Researcher: Our target is a Hedgehog/Intein (Hint) domain-containing protein from Donghicola. The site is a patch of helices, strands and loops, and the binder is a 119-residue nanobody.

Target: MNFFYRALISPRLDVFLRHVAEGISVVRYEVDMFPTTQSALIADDMANVSLGITSGTQVLTAMGAIAVEALSEGARIITRDAGMSVLRRIEKFESDCDVVRIRAGSLGHDRPEHDTDLPANQKILIRDWRAQALTGQKQALMRVGRLEDGEFLKSLPVAKRVFYRLRFDTDHIIYADGLELYCPVL

Starting nanobody: EVKLVESGGGLVQPGGSLRLSCAASGFTFSGYMMGWYRQTPGKQRDLVADISKGGTTDYGDSVKGRFTISRDNTKNTVYLQMNSLKPEDTAVYYCARLRLTRGGLIIYWGQGTQVTVSS

Computed backbone of the complex, before any changes:
Amino acid sequence: MNFFYRALISPRLDVFLRHVAEGISVVRYEVDMFPTTQSALIADDMANVSLGITSGTQVLTAMGAIAVEALSEGARIITRDAGMSVLRRIEKFESDCDVVRIRAGSLGHDRPEHDTDLPANQKILIRDWRAQALTGQKQALMRVGRLEDGEFLKSLPVAKRVFYRLRFDTDHIIYADGLELYCPVL
Amino acid sequence: EVKLVESGGGLVQPGGSLRLSCAASGFTFSGYMMGWYRQTPGKQRDLVADISKGGTTDYGDSVKGRFTISRDNTKNTVYLQMNSLKPEDTAVYYCARLRLTRGGLIIYWGQGTQVTVSS
């Protein structure tokens, strides 16, 4: 039983989501998940290499929204799943990975707060009509590139860009430009 | 007329590999999400893999790491590379054109190709 795939919409995240909104239909997870194979682990590792936050993106902290490049280790980051968590490490890197621009307000509830650029493989929590349409669930973690529509979510031209990866002691969902970004433990 | 024509199915031993192809016509291929689904008798069609128009992929848990979806927009073709095949991968595999709408996921199905994994 591979409960960790369900833990992206994890027991802790699931409990948190239940406390956020009375009457929301909370996605409990898929009940027929299978164990991760060795090849599946390799594929996830490659996807994690492409995860990150682009320069200029505003991360919600205990001190308010702070640009990701201005964060310091030890900062208290606000998380959806655990309240606050201490930022253990910041990794800065360059990549020419695929990037998607998400138009401000396009994902419901005025999210993101600004046009936001994310790697195509970065997972975000989708809570609008797209989650229902793609998964039958009211909420789902999805790679942002899966949502590309050519209008509200668009691929950018390939270019080298600077990214930041935030590391914590456990998996978290953080707020970046109002989007809920999945940050796996490394 | 929209057409999706699958090929590459067949009989293969456990541990073997197959590559499925789906030739698409009658629509602007590069503008659509494409996918592979599979169905065993008496069961619903299950997602195997999908690929966005920009190339972002997603996989069903049982095939993740073993199967690779890809597309070639110049040939209007989507592929499924299936490695380390198991008897439980035996199914009819369907190519699908996917369109995400506020009313749901609209799926146009191909005719299917049989994959059998058996000694």

How do they meet?

Modeller: The structures and binding effects here are all computed, not measured. Numbering runs sequentially along each chain, with no antibody scheme. In the binder's CDR2, D50 and D58 form salt bridges with target R146, which M33 of CDR1 also touches. Binder S52 hydrogen-bonds to the backbone of target G145, and the G54 backbone to target E148. CDR3 lies against target W129 and L134.

Researcher: Besides that D50 salt bridge, K53 touches target E148, and T56 rests on target R143, G145 and R146. What's the likely effect of D50Y/K53R/T56I?

Modeller: Likely a large loss in binding, with no reliable pose. Removing the negative charge beside target R146 is a plausible cause, but the three substitutions can't be separated. The starting design remains the parent, meaning the best so far, on which each mutant is built.

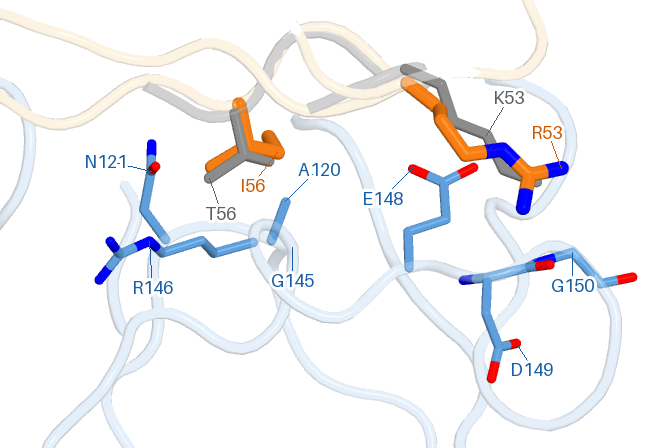
T56I and K53R overlaid on the parent's pose near target G145, R146 and E148, with old side chains gray, new ones orange and target residues blue. Only one of the repeated predictions is pictured each time, with dashes for its possible hydrogen bonds; the text goes by what most predictions agree on, which may be fewer bonds.

Researcher: Briefly: K53L alone, beside target E148, and binding?

Modeller: Improves it, in the prediction. The pose shifts, L53 contacts target E148 and D149, and binder L105 reaches target Y29. Despite the acidic neighbours, a snug fit may matter more here than positive charge. K53L is carried forward.

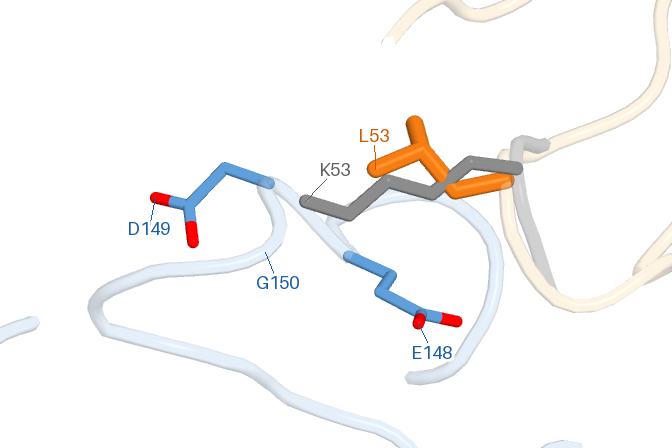
K53L near target E148 and D149, with the old binder overlaid on the new pose.

Researcher: Say we engineered L105Q into the binder, replacing the leucine on target Y29. Gain, loss, or no real change?

Modeller: A predicted loss. Q105 only grazes target L134, and binder S52 no longer rests against target R146. Polar glutamine probably replaces leucine's packing poorly.

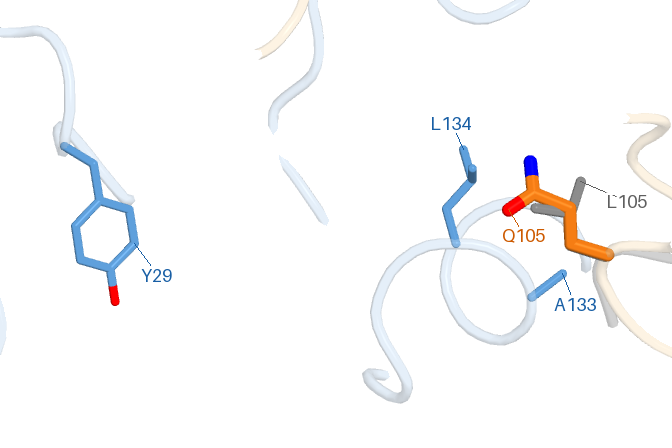
L105Q with target Y29, A133 and L134.

Researcher: T101 brushes target W129 and A133, R102 lies against that tryptophan, and G104 skims the alanine. What's the likely effect of T101V/R102F/G104F?

Modeller: Likely a large loss. The binder can't be placed with confidence, so no contacts reveal which of these hydrophobic replacements is responsible.

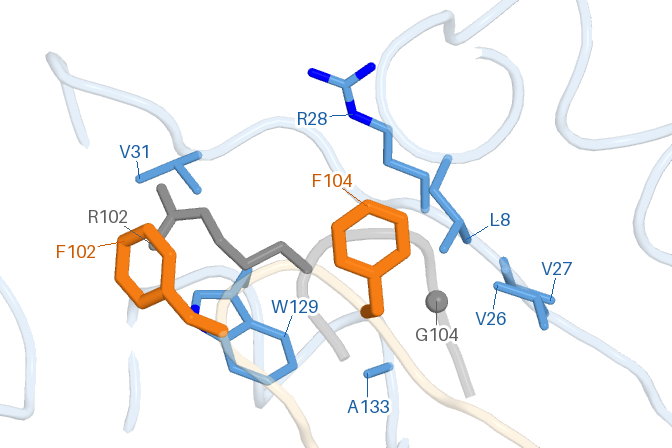
G104F and R102F with target V27, W129 and A133.

Researcher: Y108 has only a glancing contact with target I24. Briefly: Y108S and binding?

Modeller: No real effect is predicted, so the parent stays. S108 grazes target G23 and I24, binder W109 settles on target G23, and L105 leaves target Y29. That suggests neither the binder's tyrosine nor that last contact is essential.

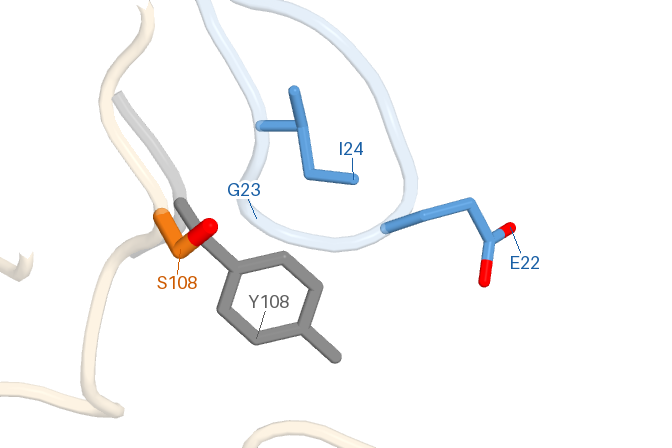
Y108S with target E22, G23 and I24.

Researcher: Say we put in L53W, where leucine meets target E148 and D149. Gain, loss, or no real change?

Modeller: A large computed loss, without a dependable pose. The rigid indole may be too bulky to sit against this target loop.

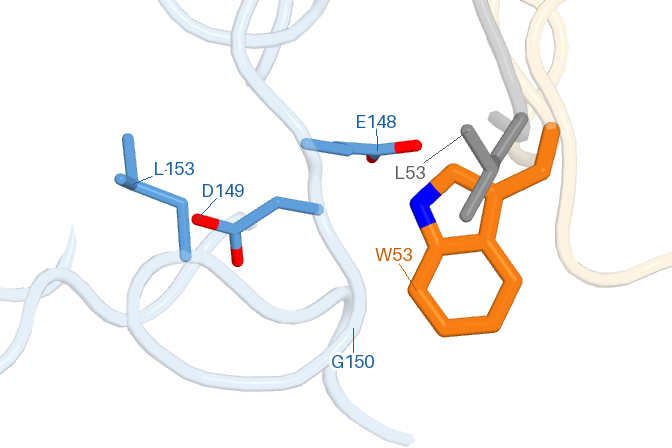
L53W with target E148, D149, G150 and L153.

Researcher: G103 just reaches target R12. What's the likely effect of G103R?

Modeller: Likely no real change, and it isn't kept. The arginine finds no lasting partner, which may be why it adds nothing. Binder L105 again slips off target Y29.

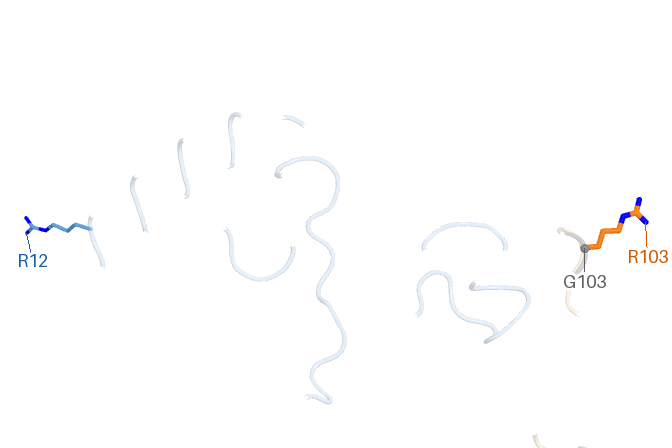
G103R with target R12.

Researcher: L100 nestles among target W129, R130, A133 and L134. Briefly: L100F and binding?

Modeller: Impairs it severely, as modelled. The binder adopts a different pose, with F100 against target W129, L134, L147, E148 and D149. Those contacts alone don't explain the drop.

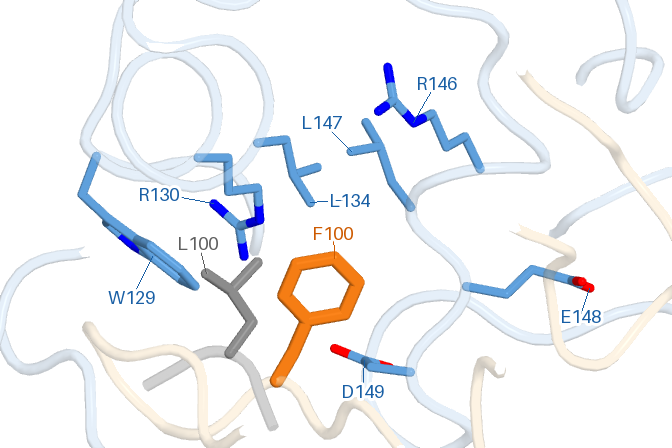
L100F with target W129, L134, L147 and E148.

Researcher: S52 bonds to the target's G145 backbone and touches its R146. Say we introduced S52N. Gain, loss, or no real change?

Modeller: No real change is expected, so serine stays. N52 hydrogen-bonds to the backbone of target G145, R146 and E148, while L105 loses target Y29. The extra bonds may only repay the cost of taking the amide out of water.

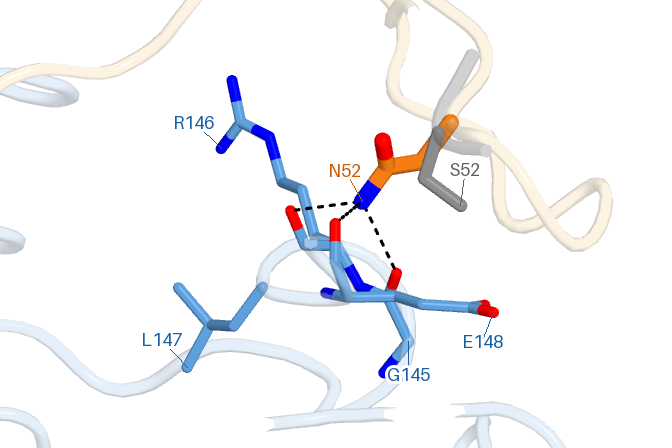
S52N with target G145, R146 and E148.

Researcher: R102, L105 and I107 rest on target W129, Y29 and V27, respectively. What's the likely effect of R102M/L105Y/I107V?

Modeller: Likely a large loss, and no trustworthy pose emerges. Reshaping three contacting side chains may spoil the fit of CDR3, though none can be singled out.

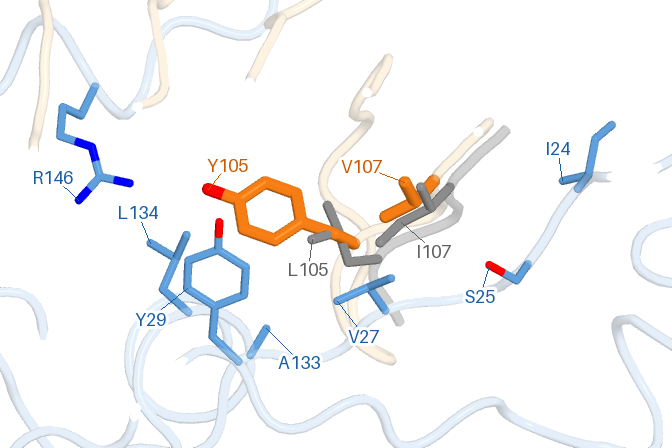
L105Y and I107V with target V27, Y29 and L134.

Researcher: Briefly: G104K, at the glycine skimming target A133, and binding?

Modeller: Improves predicted binding. K104 itself only brushes target W129, but the pose shifts: L100 gains target L147, and L105 gains target A133 and L134. Meanwhile L53, L100 and R102 lose their packing against target D149, A133 and W129, respectively. The benefit may be indirect, through a change in loop shape when glycine is replaced. The parent is now K53L/G104K.

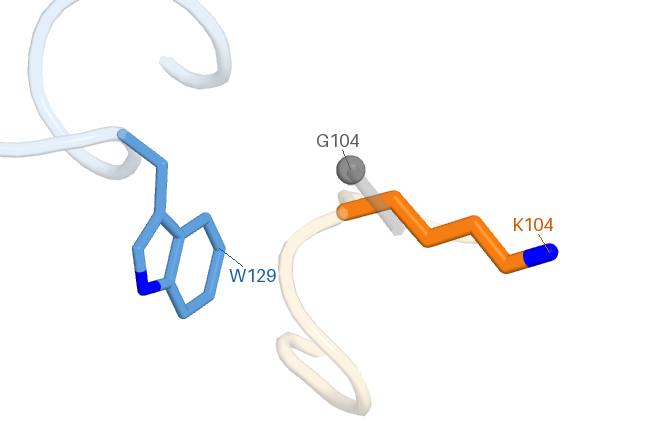
G104K near target W129, with the old binder overlaid on the new pose.

Researcher: Say we engineered in L105I, now that this leucine sits on target A133 and L134. Gain, loss, or no real change?

Modeller: A large predicted loss. I105 keeps target A133 but loses L134. Isoleucine is similarly hydrophobic but branches nearer the backbone, so shape seems to matter here.

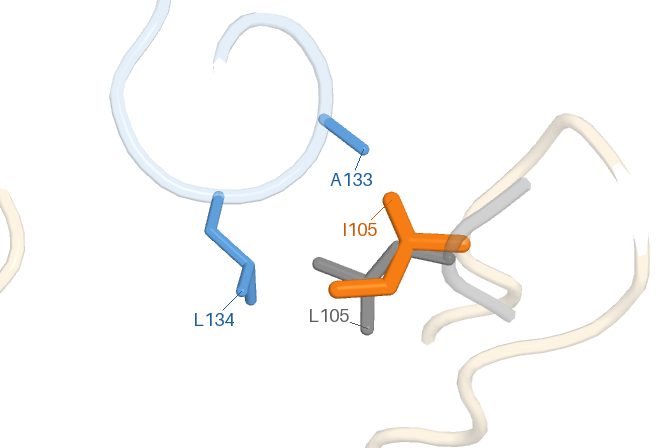
L105I with target A133 and L134.

Researcher: D58 pairs with target R146, L100 contacts target W129, L134 and L147, and G103 grazes target W129. What's the likely effect of D58E/L100W/G103P?

Modeller: Likely a gain, in a different pose. E58 forms a salt bridge with target R143 while still touching R146. W100 spreads across target W129, R130, L134, M142 and L147 and hydrogen-bonds to the R146 backbone. P103 lightly touches target W129 and A133. Glutamate reaches further, tryptophan offers a ring NH that phenylalanine lacks, and proline stiffens a loop. Any of these could contribute, and all three join the parent.

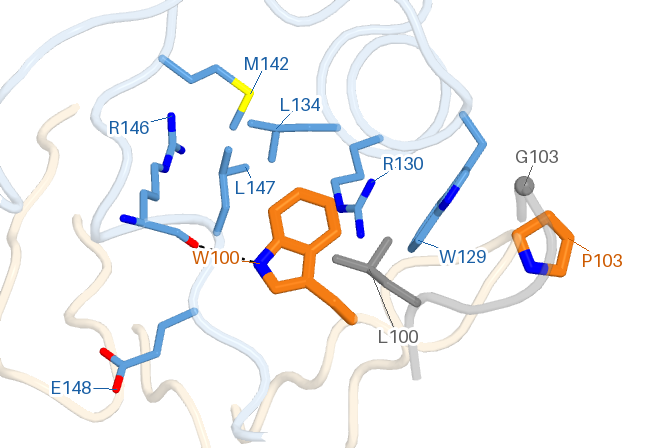
L100W and G103P with target W129, L134, M142, R146 and L147.

Researcher: L53 still lies against target E148. Briefly: the reversal L53K and binding?

Modeller: Impairs it, by prediction. K53 also touches target E148, but binder S52 and G54 lose their hydrogen bonds to the target. The T57 backbone gains one to target R143, while R102 bonds to the binder's own S106 backbone or a residue so numbered on the target, and nears the like-charged target R130. Leucine appears to seat CDR2 better.

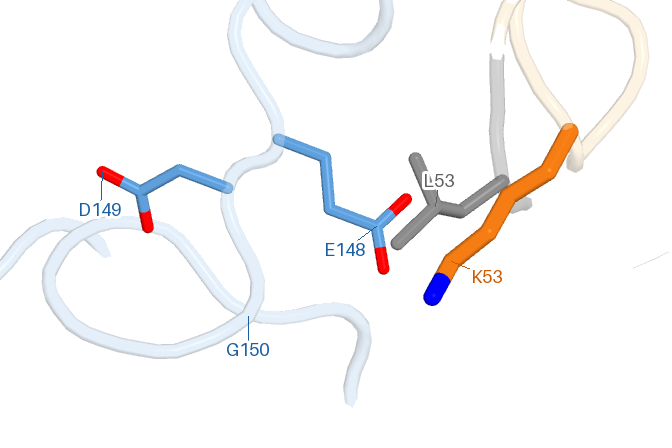
L53K with target E148, D149 and G150.

Researcher: D50 pairs with target R146, while T101 brushes target W129 and R102 leans on it. Say we made D50F/T101I/R102I. Gain, loss, or no real change?

Modeller: A large modelled loss, with no convincing placement. Removing the salt bridge is again a suspect, but the CDR3 substitutions could also be responsible.

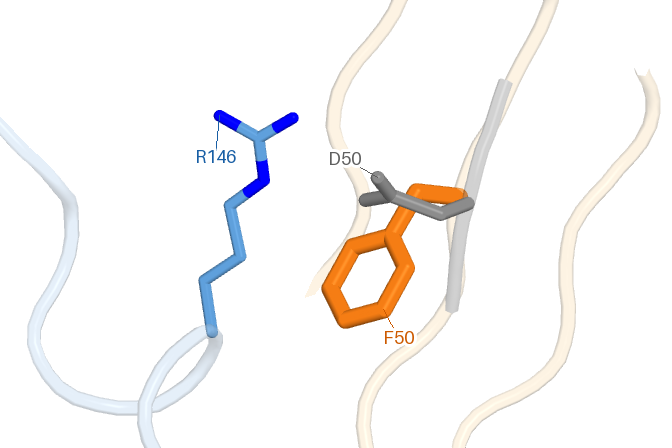
D50F overlaid on the parent's pose beside target R146.

Researcher: P103 makes only light contact with target W129 and A133. What's the likely effect of P103G?

Modeller: Likely a loss. G103 grazes target W129 and R102 comes off it, although L105 picks up target A133 and L134. This isolates a contribution from proline, probably through restraining the loop.

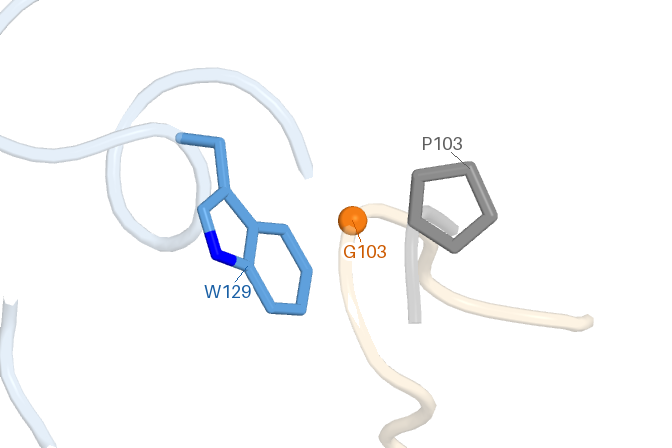
P103G with target W129.

Researcher: W100 contacts target W129, R130, L134, M142, L147 and the R146 backbone. Briefly: W100E and binding?

Modeller: It's predicted to impair it greatly, leaving no reliable pose. A small, charged side chain presumably can't replace a broad ring on this largely hydrophobic patch.

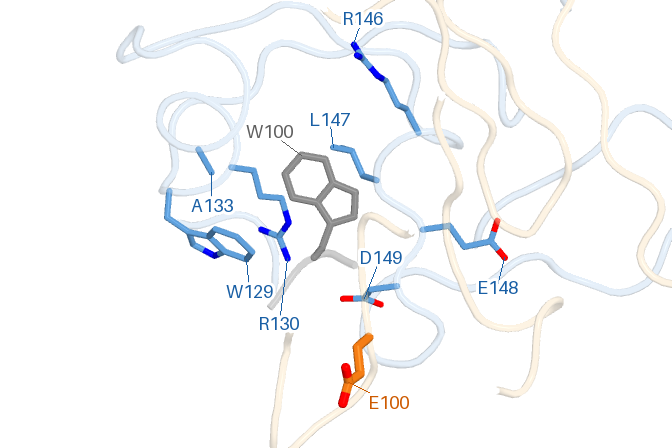
W100E overlaid on the parent's pose near target W129, R130, R146 and L147.

Researcher: S52 bonds to the target's G145 backbone, R102 rests on target W129, and K104 skims target W129 and A133. Say we engineered in S52I/R102I/K104Q. Gain, loss, or no real change?

Modeller: A large expected loss, and the binder's position is uncertain. The mutant gives up a hydrogen-bonding hydroxyl and two positive charges, any of which might matter.

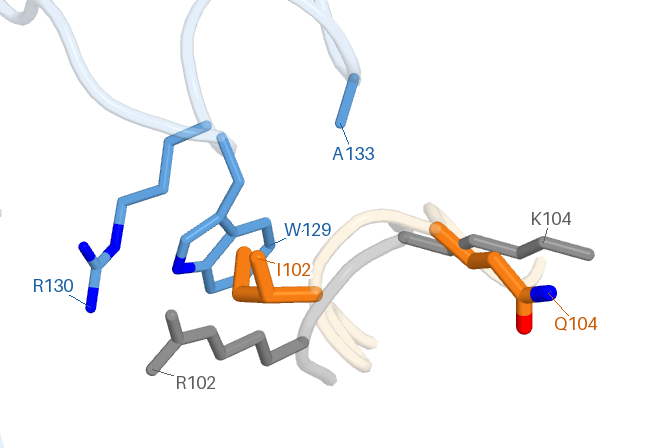
R102I and K104Q overlaid on the parent's pose near target W129, R130 and A133.

Researcher: Which design comes out best overall?

Modeller: K53L/D58E/L100W/G103P/G104K. Its predicted binding is far better than the starting design's, and its interface is modelled with confidence.

Sequence: EVKLVESGGGLVQPGGSLRLSCAASGFTFSGYMMGWYRQTPGKQRDLVADISLGGTTEYGDSVKGRFTISRDNTKNTVYLQMNSLKPEDTAVYYCARLRWTRPKLIIYWGQGTQVTVSS

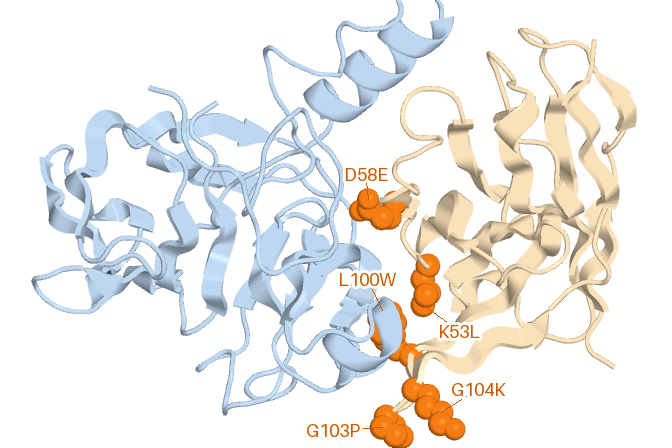
The whole final complex, with the target pale blue, the binder pale orange and side chains that differ from the start as orange spheres.

Researcher: What does this target want from a binder?

Modeller: The predictions favor two anchoring regions. In CDR2, acidic D50 and E58 meet target R146 and R143, supported by packing from binder M33 and T56. Small S52 and G54 supply hydrogen bonds, with asparagine tolerated at 52. Leucine suits 53 better than lysine or tryptophan. Neither acid is changed alone, so their individual importance is an inference.

In CDR3, they favor tryptophan at 100 against the target's W129, L134, M142 and L147 patch, with proline at 103 and lysine at 104, probably for loop shape, and leucine at 105. They argue against phenylalanine or glutamate at 100 and glutamine or isoleucine at 105. Hydrophobic replacements for D50 or R102 are also best avoided: every mutant carrying one is predicted to bind far worse, though always alongside other substitutions.